# Designing a minibinder against a MarR family regulator

The target is a MarR family winged helix-turn-helix transcriptional regulator from Actinomycetes.

Target sequence: MTPEEDVLAAALLSLYDLTSRTTEAVSPTLDEHGLTLNTAYTLWAIAPDEPPPSMGVLAERTRCSPPNLTFLCDQLEARGLILRAVPASDRRQRVVKLTDAGRAARSAVVDVMLSRSPLRTLSRADLMELHRLLQSASDPEVPSSRRP

Starting binder: QFASLVYRSEEVREELERRAQEFQQQMAQPNSPEEFEQKFDEFLAYVLSEMGPEIDESDELSEDEKIFAKDQVFDFFMELRPVAFLSLILRLLQ

Folding the sequences together gives this model.
Amino acid sequence: MTPEEDVLAAALLSLYDLTSRTTEAVSPTLDEHGLTLNTAYTLWAIAPDEPPPSMGVLAERTRCSPPNLTFLCDQLEARGLILRAVPASDRRQRVVKLTDAGRAARSAVVDVMLSRSPLRTLSRADLMELHRLLQSASDPEVPSSRRP
Amino acid sequence: QFASLVYRSEEVREELERRAQEFQQQMAQPNSPEEFEQKFDEFLAYVLSEMGPEIDESDELSEDEKIFAKDQVFDFFMELRPVAFLSLILRLLQ
Repeated sequence: MTPEEDVLAAALLSLYDLTSRTTEAVSPTLDEHGLTLNTAYTLWAIAPDEPPPSMGVLAERTRCSPPNLTFLCDQLEARGLILRAVPASDRRQRVVKLTDAGRAARSAVVDVMLSRSPLRTLSRADLMELHRLLQSASDPEVPSSRRP
Repeated sequence: QFASLVYRSEEVREELERRAQEFQQQMAQPNSPEEFEQKFDEFLAYVLSEMGPEIDESDELSEDEKIFAKDQVFDFFMELRPVAFLSLILRLLQ
């Protein structure tokens, strides 16, 4: 491998290790709350301090196909954690709302994720830079063929 | 801590293992990343539609456990997805 390929391989292995360690750290506590990793992630993606997201917005946030998101929402609704509604202001959109129980469960999920994450020891500056790098790597690039 | 609820039900565990074999057979068929995504989503929806009612009929699980078990089936196949995708990439490189 070239030196550049060695660095890429090390980064990929580090991301894999970090993901595995995070899952191991949080899953037992999520289980105690009756949640799995994917239902917990879906619940976390519904921010309580903003307007309820549409199903389309939530699918984008969770990177779920529409059928997979529907399943996850069905499971959360069966637990009484969310409701799906059609807002009077836009009857073409179904939105996802947290119930009171959903807000409490989401708060517990966020607390578990943040308190158990291997990333918790990083400085604010390092976390901001990591977030920037990860967004850059995972976002579809706008075509930048403005060059001659 | 304690065993997963899916693994506490012998009937559900055995069915999950059989569906995992079916998963491997079906996910060997796609020939592009796009076909893989479609086939995976179709398989996951199919398996949930088949196992969901079977879990609901279980004599071994409480109602809360049935809900959790369906979540565990979903997560099980989501964990298999990256491995199956790598297998596709390796086939395409040959």

Every structure and binding outcome here is predicted by computation; none has been measured.

## The patch around the target's Phe71

The first candidate is L48S/Q72N/F74L. The binder's Leu48 rests on the target's Phe71, Gln72 grazes the target's Thr36, and Phe74 lies against the target's Asn38, Asn68, Phe71 and Leu72. The predicted effect is strongly negative. No reliable bound arrangement emerges, so new contacts cannot be assigned, but shrinking two hydrophobic side chains on one patch is a plausible cause.

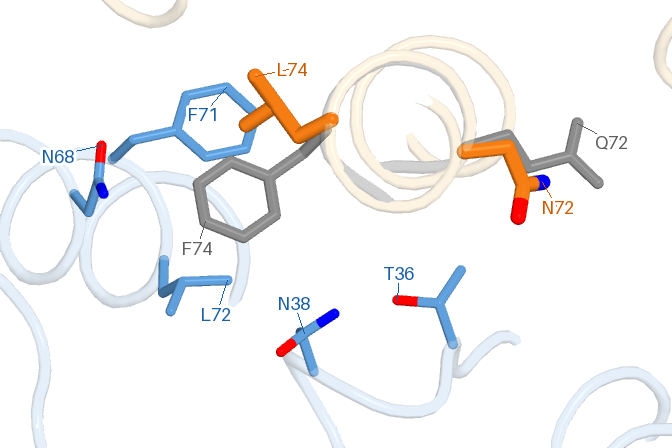
F74L and Q72N, laid onto the earlier pose near the target's Thr36, Asn38, Asn68, Phe71 and Leu72, with old side chains gray, new ones orange and target residues blue. Throughout, dashed lines are the polar contacts of just the one model drawn; the discussion ignores those that don't recur across predictions.

L44Q/F74I again replaces Phe74, along with Leu44, which contacts the target's Asn68. This candidate is predicted to bind far more weakly than the starting design. Gln44 hydrogen-bonds to the target's Ser65 and Asn68, but Ile74 misses Asn38. The binder shifts toward the target's Pro67, and its Phe68 loses most of its contacts. A short, branched side chain probably cannot fill the ring's place.

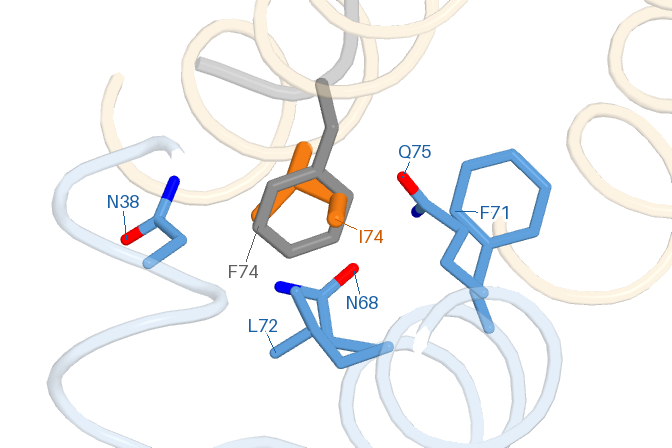
F74I beside the target's Asn38, Asn68, Phe71, Leu72 and Gln75.

## The binder's N-terminus and third helix

Q1G/A3G/P82A changes two N-terminal residues and a proline in helix 3, none in steady contact with the target. It outperforms the starting design in silico and becomes the running best. Both glycines brush the target's Asp31, and Ala82 settles against the target's Tyr16. Proline lacks the backbone NH that a helix needs, so its removal may steady helix 3, though the glycines could also contribute.

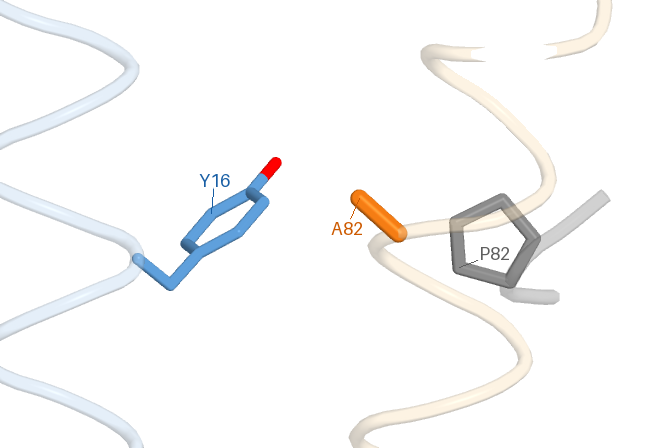
P82A beside the target's Tyr16.

F40Y/F68Y adds a hydroxyl to two binder rings. Phe40 only skims the target's Asn68, while Phe68 covers the target's Asp31, Gly34, Leu35 and Thr36. The pair is predicted to weaken binding. Tyr40 remains marginal, while Tyr68 keeps its packing and adds hydrogen bonds to Asp31 and the Leu35 backbone. These contacts do not explain the loss.

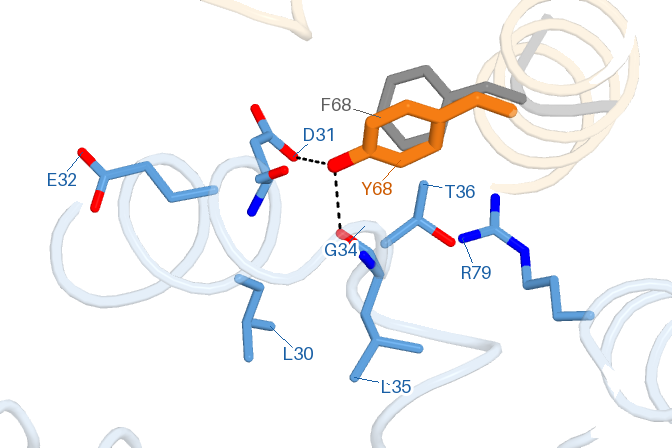
F68Y with the target's Asp31, Gly34, Leu35, Thr36 and nearby residues.

Next comes D71E/L86Y. The binder's Asp71 touches the target's Thr36, hydrogen-bonds to Gln75 and forms a salt bridge with Arg79; Leu86 lies across the target's Leu12, Leu13 and Tyr16. The candidate underperforms badly in silico. Glu71 keeps all of aspartate's partners and adds Thr39, whereas Tyr86 retains only Leu12. A poor fit of tyrosine on this hydrophobic surface is one likely cause, although the longer acid may also be costly.

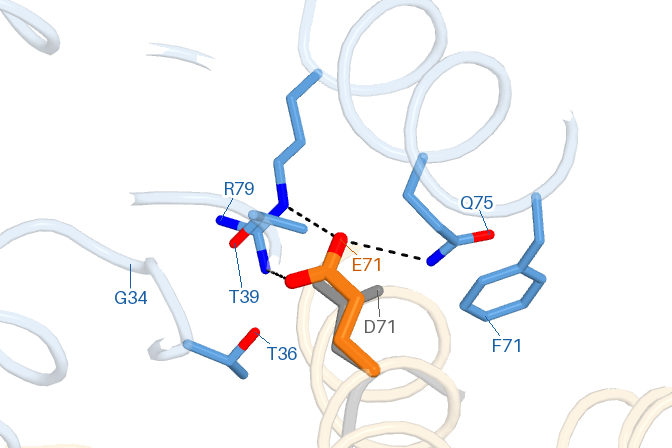
D71E among the target's Thr36, Thr39, Gln75 and Arg79.

## The target's Asp31 to Asn38 stretch and Asn68

G1H/F74L alters Gly1, lightly touching the target's Asp31, and Phe74, with its four target partners. Binding is predicted to be much weaker. His1 is as peripheral as glycine, but Leu74 no longer reaches the target's Asn68, which the binder's Leu44 and Ala45 now contact. The missing ring is the likelier cause.

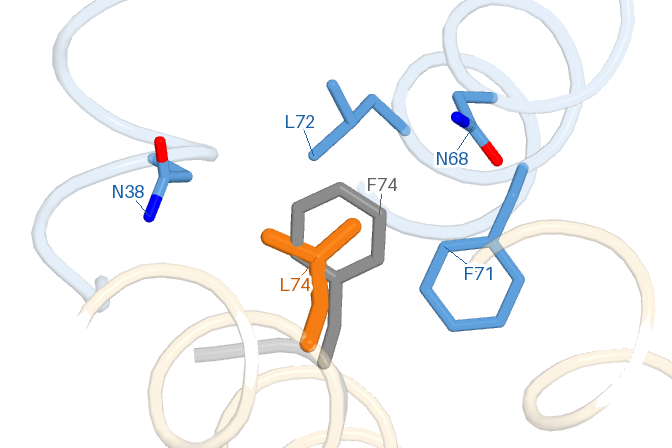
F74L against the target's Asn38, Asn68, Phe71 and Leu72.

In A45Q/F68M, the binder's Ala45 starts without a steady partner, and Phe68 sits on the target's Asp31 and Gly34 to Thr36. The predicted effect is positive, and both mutations join the running best. Gln45 reaches the target's Pro67 and hydrogen-bonds to Asn68, while Met68 preserves the ring's contacts. The added reach may help, as may flexible methionine adapting to the target's loop.

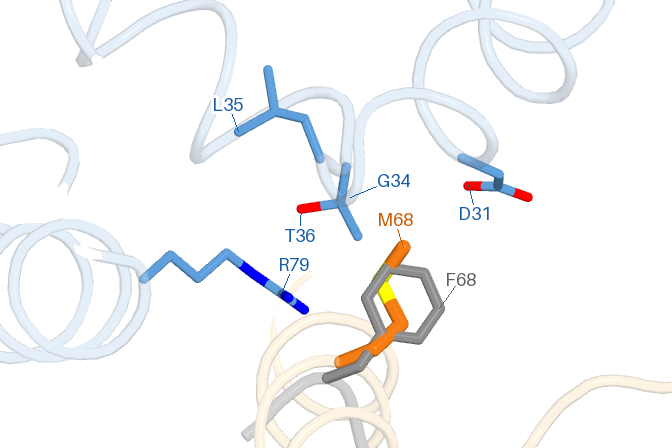
F68M with the target's Asp31, Gly34, Leu35, Thr36 and Arg79.

D41N/L44K changes two helix 2 residues that now only graze the target, Asp41 at Ser65 and Asn68, and Leu44 at Asn68. It is predicted to be strongly deleterious. Asn41 has no steady partner and Lys44 stays marginal, while Gln45 and Leu48 lose their target contacts. Both polar replacements of Leu44 have accompanied large predicted losses, so leucine may help position helix 2.

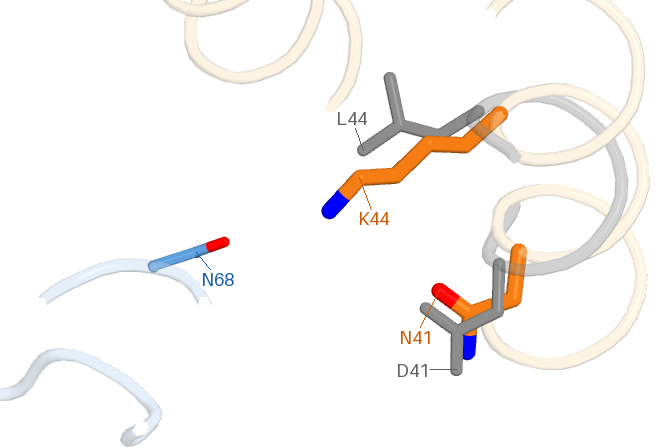
D41N and L44K near the target's Asn68, with the old binder laid onto the new pose.

## The target's Gln75, Arg79 and neighboring surfaces

L48K/I67V/D71S replaces Leu48, on the target's Phe71; Ile67, which contacts the target's Gln75, Ala78 and Arg79; and Asp71, with its hydrogen bond and salt bridge. The combination is predicted to be neutral and is not kept. Lys48 still lies on Phe71 and hydrogen-bonds to the target's Asn68, Val67 keeps isoleucine's neighbors, and Ser71 touches only Thr36. The salt bridge seems dispensable, unless the other mutations compensate.

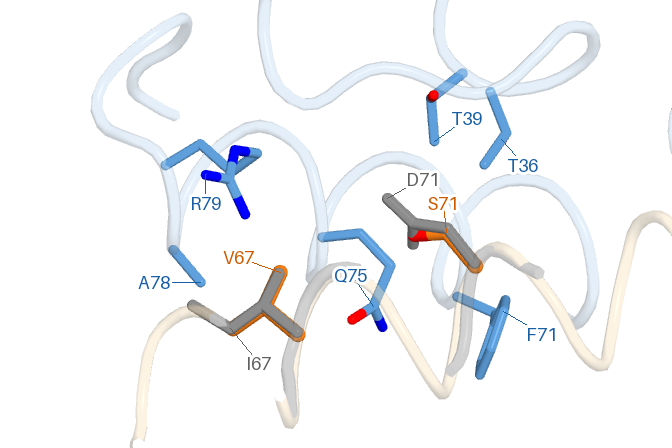
D71S and I67V near the target's Thr36, Gln75, Ala78 and Arg79.

F74Y/D75V changes the Phe74 ring and its neighbor Asp75, which hydrogen-bonds to the target's Thr36, Asn38 and Leu37 backbone. The candidate is predicted to bind more weakly. Tyr74 loses the target's Asn68, and Val75 merely touches Thr36. Aspartate suits the exposed backbone NH groups at the start of a target helix, and valine cannot accept their hydrogen bonds, which may explain part of the loss.

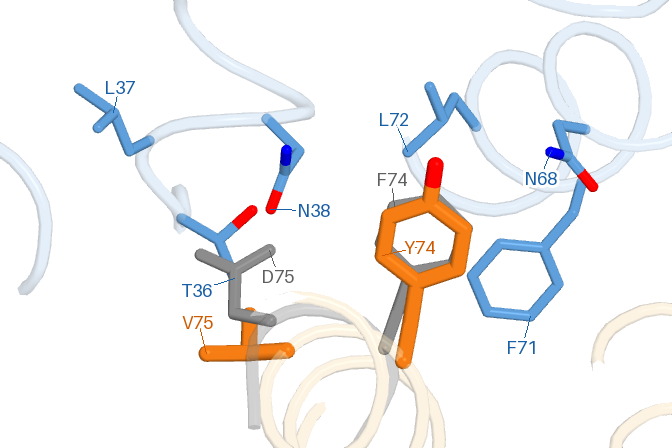
F74Y and D75V with the target's Thr36, Leu37, Asn38, Asn68, Phe71 and Leu72.

Q72D/V83G involves the binder's Gln72, at the edge of the target's Thr36, and Val83, resting on the target's Tyr16. It underperforms the running best in silico. Asp72 stays peripheral, and Gly83 has little contact with Tyr16. Glycine removes hydrophobic surface and may loosen the helix, costs that a new salt bridge from the binder's Arg8 to the target's Asp31 apparently does not offset.

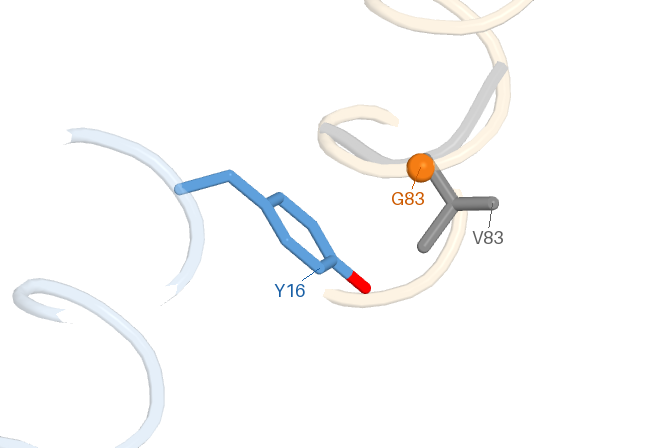
V83G beside the target's Tyr16.

D71A/E79Q removes two binder acids: Asp71, bonded to the target's Gln75 and Arg79, and Glu79, which brushes the target's Thr23. It is predicted to strengthen binding and becomes the running best. Ala71 touches only Thr36, and Gln79 has no steady partner. Ile67 now packs against Gln75 instead of hydrogen-bonding to it. Alanine may favor the helix and avoid the cost of stripping water from a charge, but the two mutations cannot be separated.

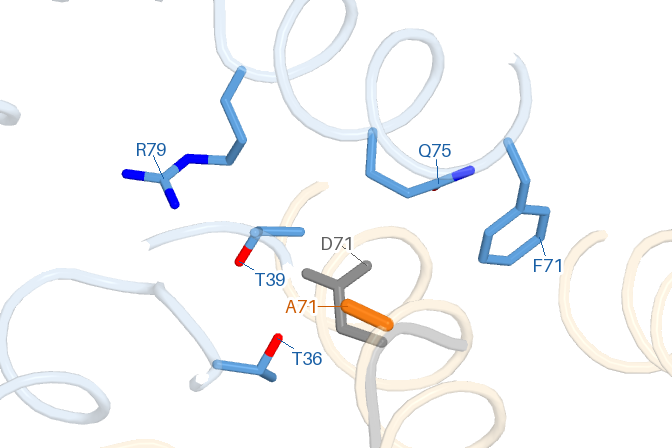
D71A near the target's Thr36, Thr39, Phe71, Gln75 and Arg79.

## Across the length of the interface

P30V/D41E changes the binder's Pro30, a loop residue without steady target contact, and Asp41, which skims the target's Ser65 and Asn68. Predicted binding is essentially unchanged, so the running best stands. Val30 also lacks a partner, while Glu41 hydrogen-bonds to both target residues. Such bonds at an interface's edge may do little more than replace bonds to water.

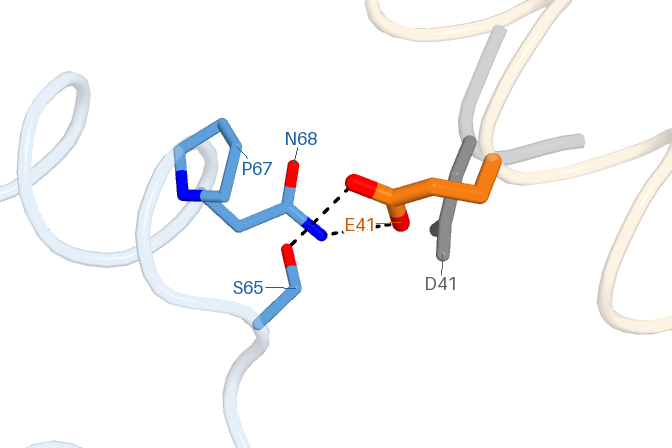
D41E with the target's Ser65, Pro67 and Asn68.

F2L/F74L/L93I replaces three hydrophobic binder residues. Phe2 touches the target's Gly34 and bonds through its backbone to Asp31, Phe74 occupies its usual patch, and Leu93 meets the target's Leu8. The predicted effect is sharply negative. Leu2 disengages, Gly3 loses its backbone bond to Asp31, and Ile93 moves to the target's Met1 and Glu5. Leu74 again misses Asn68, which points to the lost ring, though the released N-terminus may matter too.

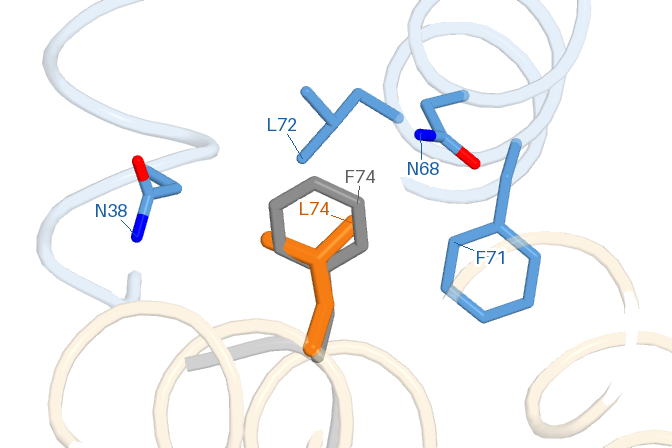
F74L among the target's Asn38, Asn68, Phe71 and Leu72.

L48I/L90F changes the binder's Leu48, on the target's Phe71, and Leu90, on the target's Ala9. It is predicted to be neutral and is not carried forward. Ile48 keeps Phe71. Phe90 adds the target's Leu13 while Leu86 loses it, so the larger ring seems simply to redistribute the packing.

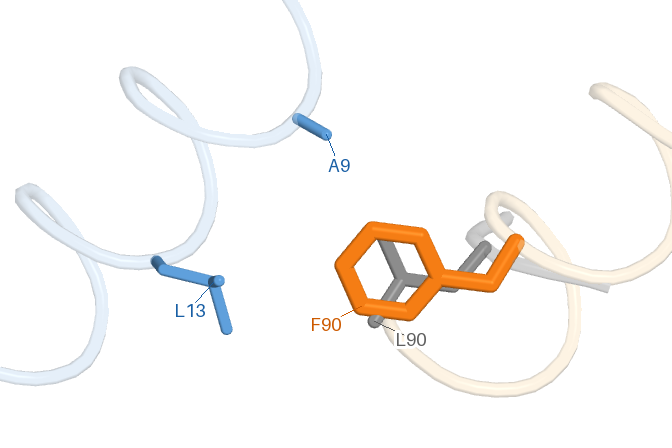
L90F beside the target's Ala9 and Leu13.

## What the target wants

The best design carries Q1G/A3G/A45Q/F68M/D71A/E79Q/P82A. It is predicted to bind far more tightly than the starting design, with a confidently modelled interface.

Its sequence: GFGSLVYRSEEVREELERRAQEFQQQMAQPNSPEEFEQKFDEFLQYVLSEMGPEIDESDELSEDEKIMAKAQVFDFFMQLRAVAFLSLILRLLQ

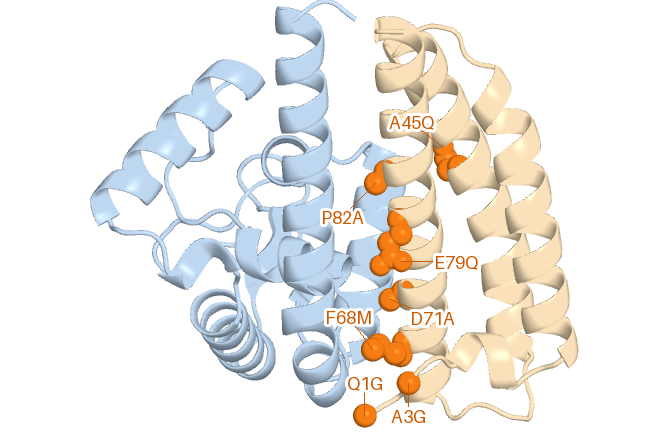
The final complex, with the target pale blue, the binder pale orange and side chains that differ from the start as orange spheres.

The predictions favor a binder anchored by helix 3, with Phe74 against the target's Asn38, Asn68, Phe71 and Leu72. Every candidate replacing it fares worse, although each has other mutations too. Beside it, they favor Asp75 as a hydrogen-bond acceptor at the target's Leu37 and Asn38, methionine at binder position 68, and small, uncharged alanine at 71.

Further along, they favor nonpolar Ala82, Val83, Leu86, Ile89, Leu90 and Leu93 against the target's first helix, from Leu8 to Tyr16. The binder's Phe2 and Gly3 supply backbone bonds to the target's Asp31, and Gln45 reaches the target's Pro67. At binder position 48, leucine, isoleucine and lysine all have enough carbon chain to cover the target's Phe71.

The predictions argue against polar residues at binder position 44, tyrosine at 68 or 86, and proline or glycine at 82 and 83 respectively, though none was tested alone. Here, extra hydrogen bonds and salt bridges are an unreliable guide to predicted affinity.